# Reading a minibinder's interface with Cas2

The surface this binder covers is mostly β-strand: a sheet face rich in hydrophobic side chains, and an exposed strand near the C-terminus, with charged residues around the margins. It belongs to the type I-E CRISPR-associated endoribonuclease Cas2 from Spirochaetia.

Target sequence: MVVIMLEKSTPSQRGEMSRLAIEVKSGVFVADISSRVRDKLWEKISKKWGLDAIMIYSSNSEQSYRIQFNGDPSREVINFDGIQLICKPKK

Starting binder, 78 residues: EPERQELSFMVKIEGRDFFVHAEDVVRDENGRYIFTALLYGINPDDKSKLDILKYRVILTLTEDGKASVKLEPVPESQ

Predicted structure:
Amino acid sequence: MVVIMLEKSTPSQRGEMSRLAIEVKSGVFVADISSRVRDKLWEKISKKWGLDAIMIYSSNSEQSYRIQFNGDPSREVINFDGIQLICKPKK
Amino acid sequence: EPERQELSFMVKIEGRDFFVHAEDVVRDENGRYIFTALLYGINPDDKSKLDILKYRVILTLTEDGKASVKLEPVPESQ
């Protein structure tokens, strides 16, 4: 499973995302796609569109997922003693 | 005053991945997160659909400094 969080995107970019993913809330997309499709999508988001974004995806290990960033998203990774969490402090 | 946070991560339930997203969560004095959240998983029979589950989530540091995740289902009220 892949989760993608976009900070700022155009309606056209969100439309392209919705062809592969379900938007669970504004800017947050969940998909069941292959690692090959995932990597191509991430390259488009990060390089072609140049968006501030976060991707979470399950790894081969059932005990782990991985997190990738592009740009300067408002969210950060915290390490909760071996578990990586994506965190956004509210002020 | 404790700092409120948005938290996002992924869990497995019976071999299926679920996205956990929680807003306005506070880390308590013992370093735990305790909250109720909706968990989003792709429907295995239809990839255009989500299964949405309601769980109480407990993230705890153990005595040896290892983290643990406890998931307790919350029945839907009528």

Every structure here is a model, and every effect on binding is predicted from those models, not measured. Mutations always refer to the binder. Each variant is made from, and compared with, the current lead, which at first is the starting design.

## Variant 1

Q: Following p.Phe9Met/p.Lys12Glu/p.Arg27Pro, how does binding compare with the current lead?

A: It is predicted to be comparable, so the lead stays. In the binder's first strand, Met9 rests on target Leu85 as phenylalanine did, suggesting that another long hydrophobic side chain can serve. Binder residue 12 trades contact with target Glu62 for a backbone hydrogen bond to Tyr65, and loop residue 27 leaves target Phe80.

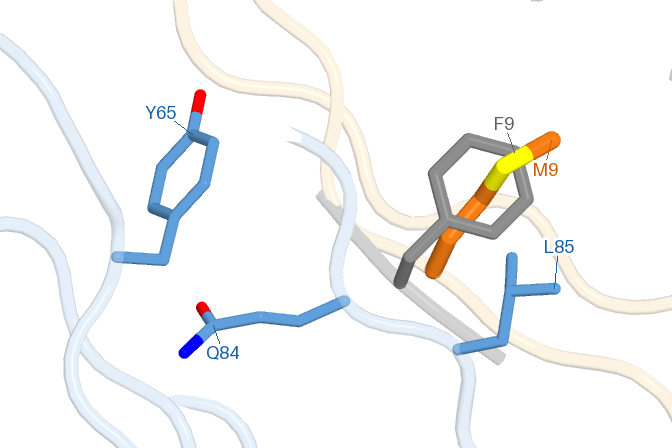
The p.Phe9Met site beside target Tyr65, Gln84 and Leu85, with the old side chain gray, the new one orange and target residues blue. Here and below, any dashes link polar atoms that lie close in one sampled model; only those that persist from model to model count as bonds in the text.

## Variant 2

Q: Would p.Glu6Trp/p.Asp17Val be a step backward?

A: Yes, predicted binding worsens, and the lead stays. Binder Trp6 lies against target Met5, Arg75, Ile86 and Lys88, but gives up glutamate's salt bridge to Arg75 and backbone hydrogen bond to Lys88. Binder Val17 cannot keep aspartate's hydrogen bond to target Ser58. The bulky ring may disturb strand pairing, though either mutation could contribute.

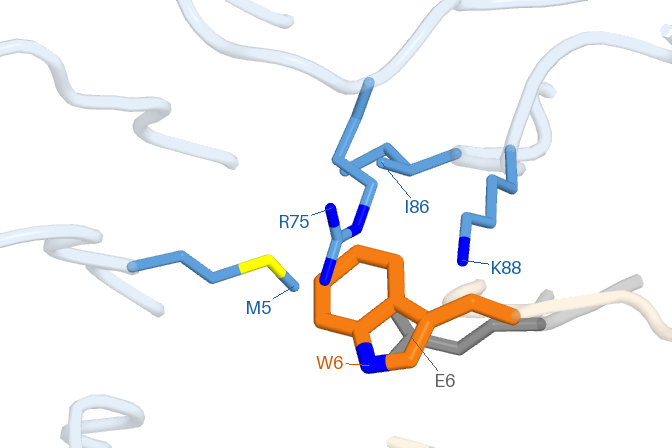
The p.Glu6Trp site with target Met5, Arg75, Ile86 and Lys88.

## Variant 3

Q: Is binding lost with p.Phe19Glu/p.Glu23Tyr/p.Lys66Trp?

A: Yes, predicted binding falls sharply, and the variant is dropped. The model cannot place it reliably, so only the old contacts guide us. Binder Phe19, in the second strand, covers target Val3, Met5, Val28 and Ile56, an oily patch where burying a charge should be costly. Binder Glu23's salt bridges to target Lys25 and Lys90 are another possible loss, and Lys66, whose backbone bonds to target Asp81, changes too.

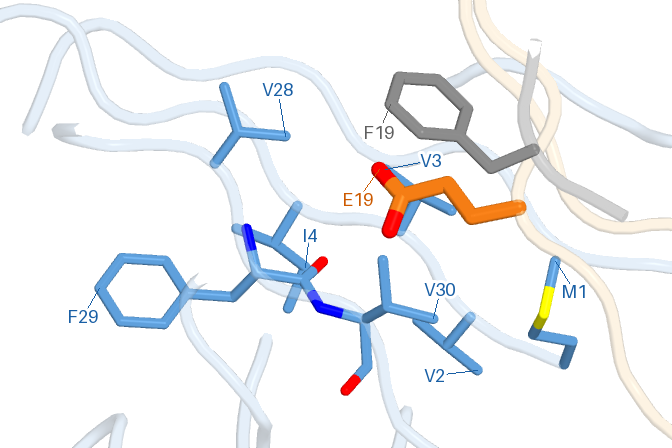
The p.Phe19Glu site, with the variant laid onto the earlier design's pose, near target Met1, Val3, Val28 and Val30.

## Variant 4

Q: Is p.Ser8Ala/p.Asp17Asn/p.Leu61Ile likely to gain or lose affinity?

A: Likely neither; predicted affinity holds, and the lead stays. Binder Ala8 keeps the backbone hydrogen bond to target Ile86 and adds packing against it and Met5. Binder Asn17 still bonds to target Ser58, and Ile61 still meets target Phe80. These conservative changes appear to preserve the main interactions.

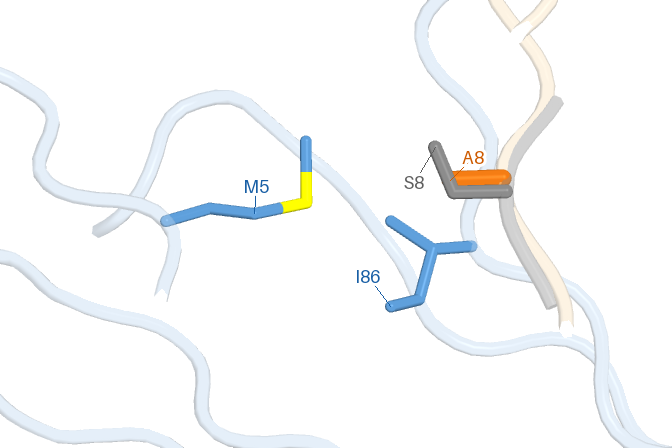
The p.Ser8Ala site with target Met5 and Ile86.

## Variant 5

Q: Plainly, does p.Glu1Gly/p.His21Leu/p.Gly31Asn help or harm binding?

A: It is predicted to help, and becomes the current lead. Binder Leu21, in the second strand, loses histidine's hydrogen bond to target Lys25 but still packs against it, perhaps suiting lysine's hydrocarbon stem. Binder Gly1 and Asn31 make no lasting contact, while Glu3 gains a salt bridge to target Lys90. No one mutation can take the credit.

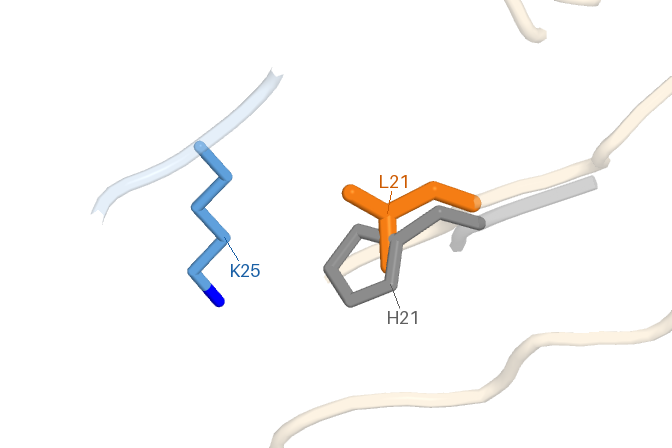
The p.His21Leu site with target Lys25.

## Variant 6

Q: With p.Phe18Val/p.Glu23Trp/p.Lys66Trp, how does the binder compare with the current lead?

A: It is predicted to bind far worse, and is dropped. Binder loop residue 23 loses its salt bridge to target Lys25, while residues 18 and 66 only graze the target before and after. These changes hardly explain so large a fall. As in variant 3, an aromatic at 23 accompanies Trp66, so their effects remain entangled.

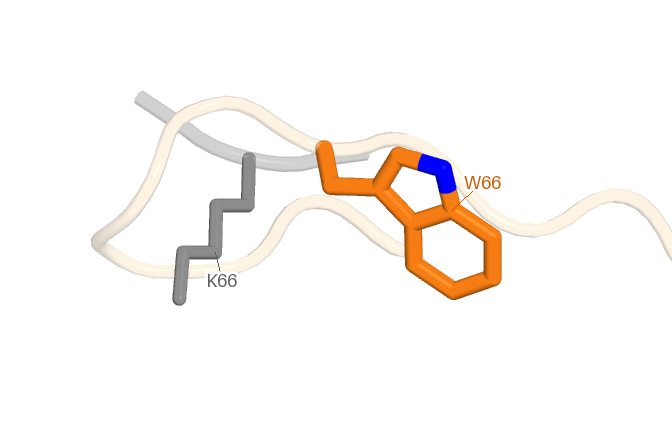
The p.Lys66Trp site, with the old binder laid onto the new pose and no target residue near enough to draw.

## Variant 7

Q: Would p.Glu23Lys/p.Ser48Ala/p.Gly65Leu set the binder back?

A: No, it is predicted to stand still, and the lead stays. Binder Lys23 cannot form a salt bridge with target Lys25, so that bridge looks dispensable. Binder Leu65 keeps the backbone hydrogen bond to target Asp81 and adds contact with Phe80, perhaps compensating. Binder residue 48 still just brushes target Ile22.

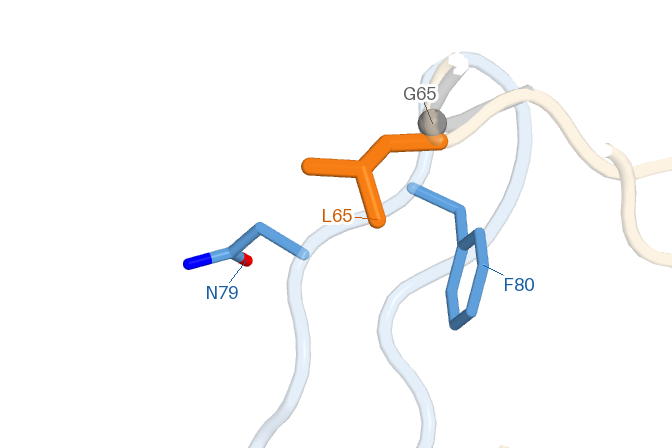
The p.Gly65Leu site with target Asn79 and Phe80.

## Variant 8

Q: Is binding lost with p.Glu6His/p.Phe9Val/p.Leu59His?

A: Yes, a steep decline is predicted, and the lead stays. Binder His6 lacks the salt bridges to target Lys25 and Arg75 and the backbone bond to Lys88. Binder Phe9 and Leu59 both pack against target Leu85, whereas shorter Val9 scarcely reaches it and polar His59 leaves it. Weakening strand pairing and hydrophobic cover together may explain the size of the loss.

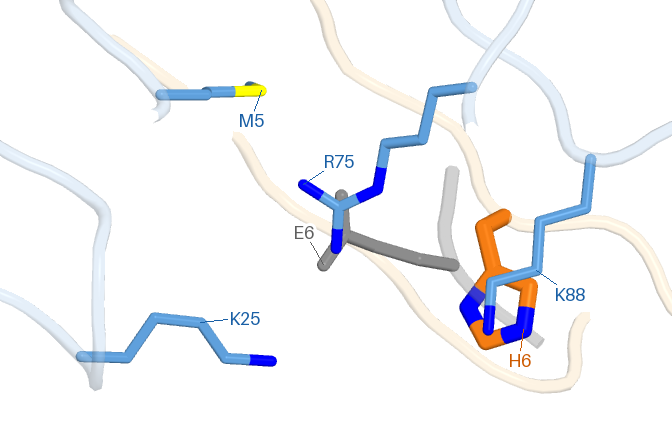
The p.Glu6His site with target Met5, Lys25, Arg75 and Lys88.

## Variant 9

Q: Should we expect p.Phe9Lys/p.Leu59Tyr to gain or lose affinity?

A: It is expected to lose affinity, and is dropped. Binder Lys9 still reaches target Ile83 and Leu85, but brings a charge to hydrophobic neighbors. In the fourth strand, binder Tyr59 leaves target Leu85 for Phe80 and a hydrogen bond to Asp81. Binder Leu61 and Ala67 lose their hold on target Phe80, suggesting that the larger ring displaces them.

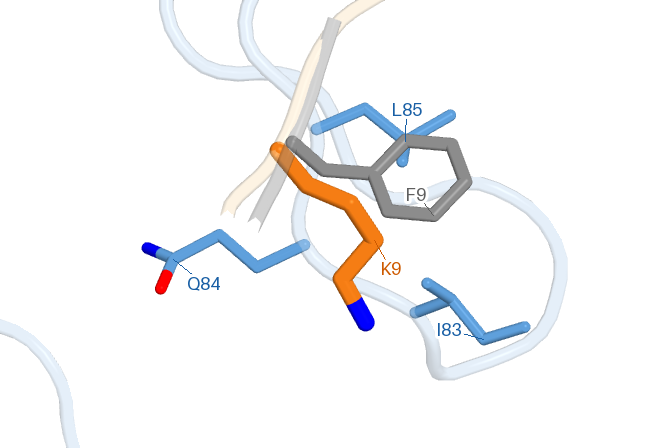
The p.Phe9Lys site with target Ile83, Gln84 and Leu85.

## Variant 10

Q: Does p.Gln5Arg/p.Leu61Ile help or harm?

A: Neither, by prediction, so the lead stays. Binder Arg5 loses glutamine's backbone bond to target Lys88 and only skims that region, but binder Arg4 gains a backbone bond to target Lys90. Binder Ile61 keeps target Phe80 while releasing Leu85. The binder's N-terminal end seems able to rearrange at little cost.

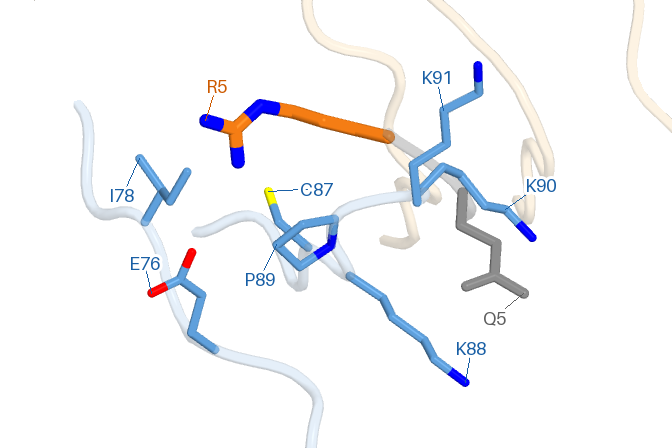
The p.Gln5Arg site near target Ile78, Cys87, Lys88 and Lys90.

## Variant 11

Q: Following p.Asp17Asn/p.Gly65Asp, how does binding compare with the current lead?

A: Modelled binding is about equal, and the lead stays. Binder Asn17 keeps target Met1 and the hydrogen bond to Ser58 but loses Tyr65, so a negative charge seems unnecessary here. Binder Asp65, in the fifth strand, retains the bond to target Asp81, which runs between backbones and needs no particular side chain.

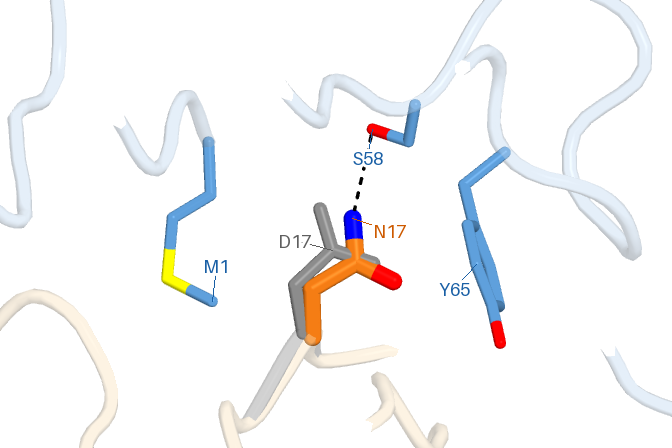
The p.Asp17Asn site with target Met1, Ser58 and Tyr65.

## Variant 12

Q: Would p.Gln5Asp/p.Asp24Glu/p.Lys66Phe be a step backward?

A: No, the prediction is level, and the lead stays. Binder Asp5 keeps the backbone bond to target Lys88 and adds contact with Pro89. Binder Glu24 loses aspartate's salt bridge to target Lys90, and Phe66 only grazes target Asp81. An aromatic at 66 is therefore not always damaging.

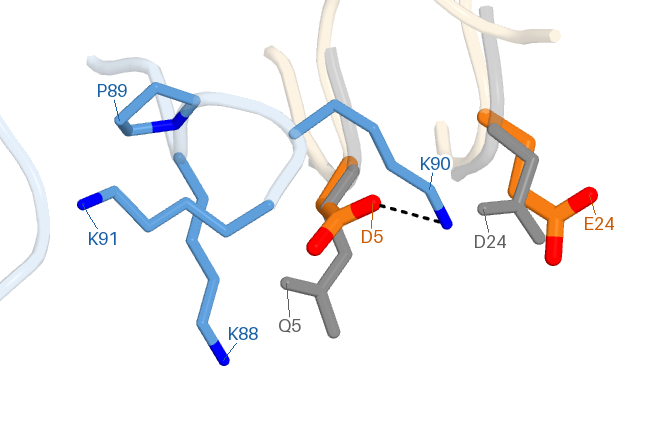
The p.Gln5Asp and p.Asp24Glu sites near target Lys88, Pro89, Lys90 and Lys91.

## Variant 13

Q: Is binding lost with p.Glu3Ile/p.Phe9Val/p.Lys47Val?

A: Yes, predicted binding declines, and the variant is dropped. Binder Val9 touches target Leu85 but no longer Ile83. Binder Ile3 and Val47 stay against target Lys90 and Asp32, respectively, without their salt bridges. Valine at 9 has now appeared in two weakened variants, suggesting it is too short, though the lost charges may also matter.

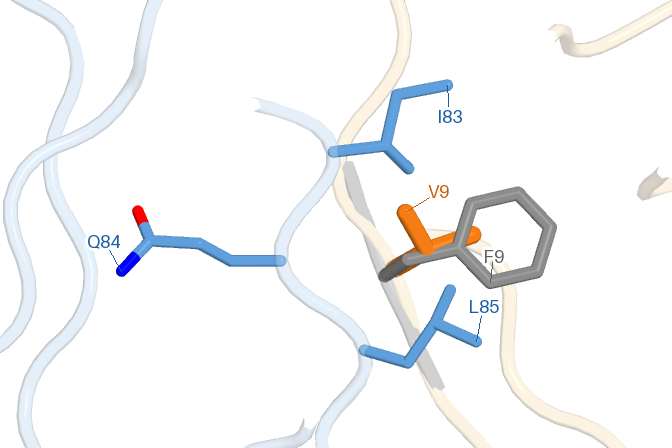
The p.Phe9Val site with target Ile83, Gln84 and Leu85.

## Variant 14

Q: Is p.Gln5Arg/p.Glu6Ala likely to gain or lose affinity?

A: Probably neither; computed affinity holds, and the lead stays. Binder Arg5 again makes only glancing contacts. Binder Ala6 gives up the salt bridges to target Lys25 and Arg75 but keeps the backbone bond to Lys88, which tryptophan and histidine both lost. We can infer that this pairing matters more than the charge.

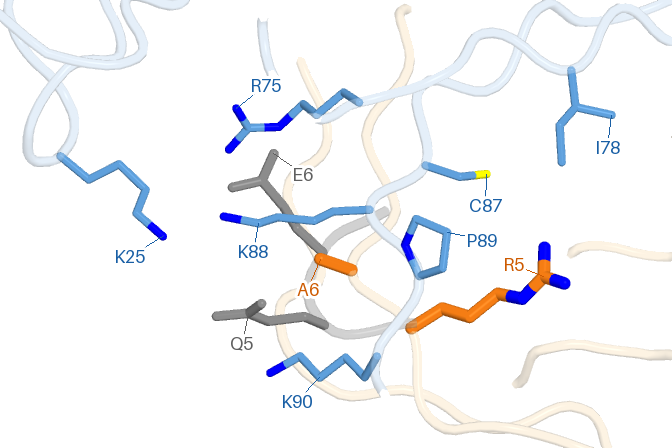
The p.Gln5Arg and p.Glu6Ala sites near target Lys25, Arg75, Lys88 and Lys90.

## Variant 15

Q: Plainly, does p.Gln5Glu/p.Glu6Ala/p.Leu61Phe help or harm?

A: Neither is predicted, so the lead stays. Binder Ala6 again preserves the backbone bond to target Lys88, while Glu5 loses its own. Binder Phe61 covers target Phe80 and Leu85 as leucine did, so this position appears to accept several hydrophobic shapes.

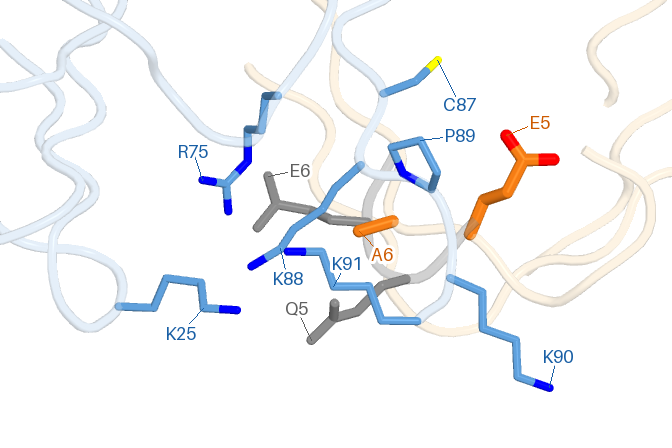
The p.Gln5Glu and p.Glu6Ala sites near target Lys25, Arg75, Lys88 and Lys90.

## Variant 16

Q: With p.Asp17Thr/p.Ile42Val/p.Ser48Gly, how does the binder compare with the current lead?

A: It is predicted to bind comparably, and the lead stays. Binder Thr17 keeps target Met1 but loses the hydrogen bonds to Ser58 and Tyr65, which thus look optional. In the third strand, shorter Val42 retains target Met1 and Asp32 while releasing Val30 and Ala31. Binder Gly48 remains marginal to target Ile22.

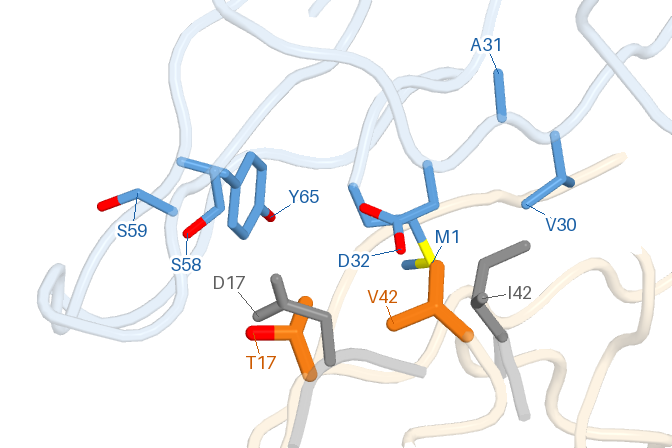
The p.Asp17Thr and p.Ile42Val sites with target Met1, Val30, Ala31, Asp32, Ser58 and Tyr65.

## Variant 17

Q: Would p.Phe19Leu/p.Val26Ala be a step backward?

A: No, it is a predicted step forward, and becomes the current lead. Binder Leu19 keeps target Val3 but leaves Met5 and Val28, and loop residue 26 has no regular contact either way. Binder Leu50 gains target Val24. A smaller, still hydrophobic residue at 19 may let the surfaces settle together, but the contacts alone do not explain the gain or separate the mutations.

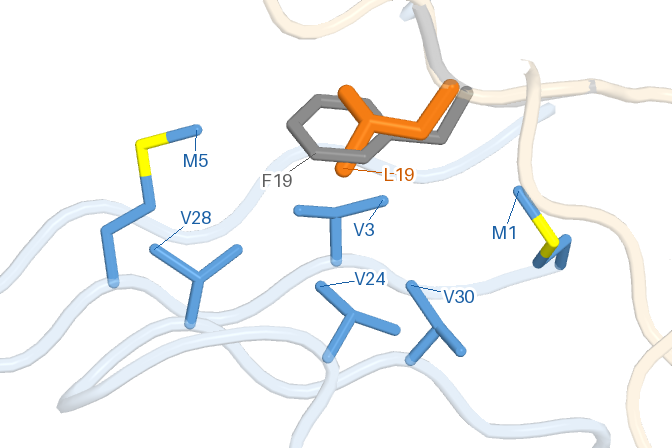
The p.Phe19Leu site near target Val3, Met5, Val24 and Val28.

## Variant 18

Q: Is binding lost with p.Ala37Thr/p.Ser48Gly?

A: No, predicted binding is preserved, and the lead stays. Binder residue 37, in the third strand, makes no sustained target contact as alanine or threonine. Loop residue 48 only brushes target Ile22, so removing its side chain probably sacrifices little.

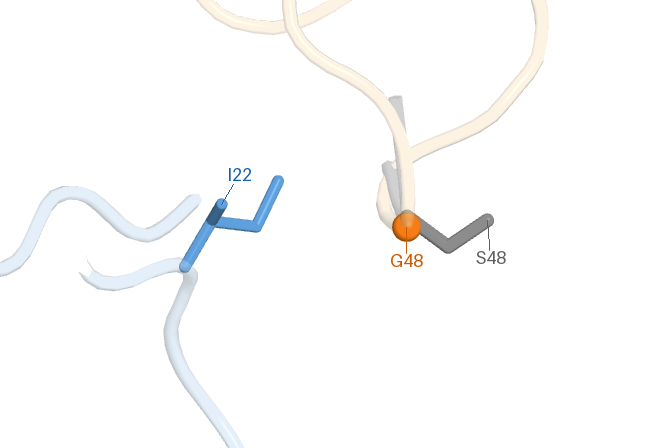
The p.Ser48Gly site with target Ile22.

## Variant 19

Q: Should p.Arg27Leu/p.Ala37Thr/p.Thr62Ser gain or lose affinity?

A: Likely neither; predicted affinity holds, and the lead stays. Binder residues 27 and 37 have no persistent target contact before or after, and Ser62 gives up only threonine's faint touch on target Phe80. All three seem peripheral to the interface.

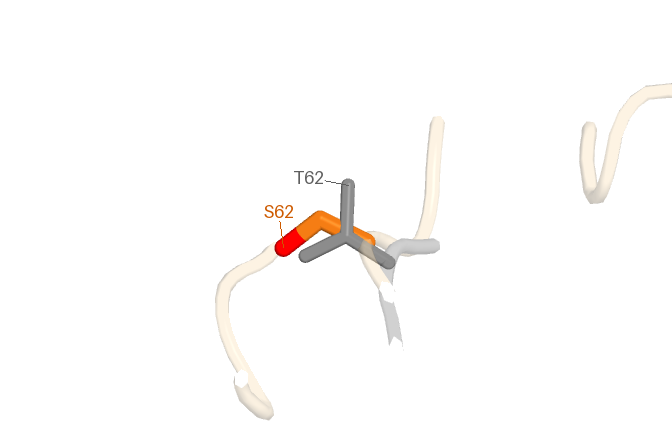
The p.Thr62Ser site, with no target residue near enough to draw.

## What this target wants

The best design is variant 17, carrying p.Glu1Gly/p.Phe19Leu/p.His21Leu/p.Val26Ala/p.Gly31Asn. It is predicted to bind better than the starting design, with a confidently modelled interface.

Final sequence: GPERQELSFMVKIEGRDFLVLAEDVARDENNRYIFTALLYGINPDDKSKLDILKYRVILTLTEDGKASVKLEPVPESQ

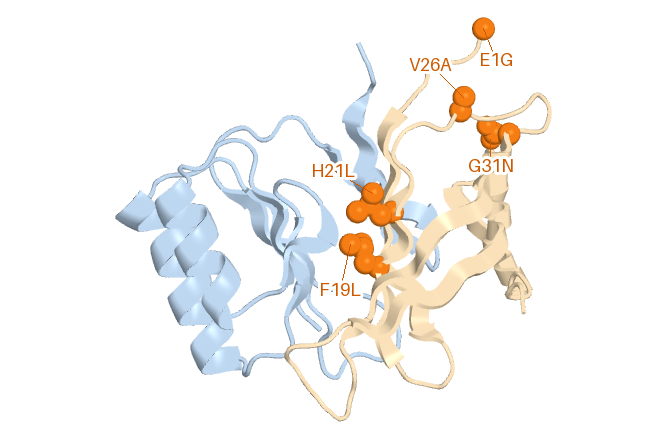
The whole final complex, with the target pale blue, the binder pale orange and side chains that differ from the start as orange spheres.

The predictions favor intact backbone pairing, with binder residues 4, 6 and 8 bonded to target Lys90, Lys88 and Ile86, and binder 65 to target Asp81. Glutamate or alanine suits binder position 6.

They also favor hydrophobic cover over target Phe80, Ile83 and Leu85. In the binder, that means phenylalanine or methionine at 9, leucine at 59, and leucine, isoleucine or phenylalanine at 61. On the sheet face, the best design sets Leu19 against target Val3, Leu21 against Lys25, Ile42 against Met1 and Val30, and Leu50 against Ile22 and Val24. Several salt bridges around the rim, and the hydrogen bonds of binder residue 17, appear negotiable.

Because mutations always come in groups, the warnings are inferences. The predictions disfavor binders with tryptophan or histidine at 6, valine or lysine at 9, glutamate at 19, histidine or tyrosine at 59, or an aromatic at 23 together with tryptophan at 66.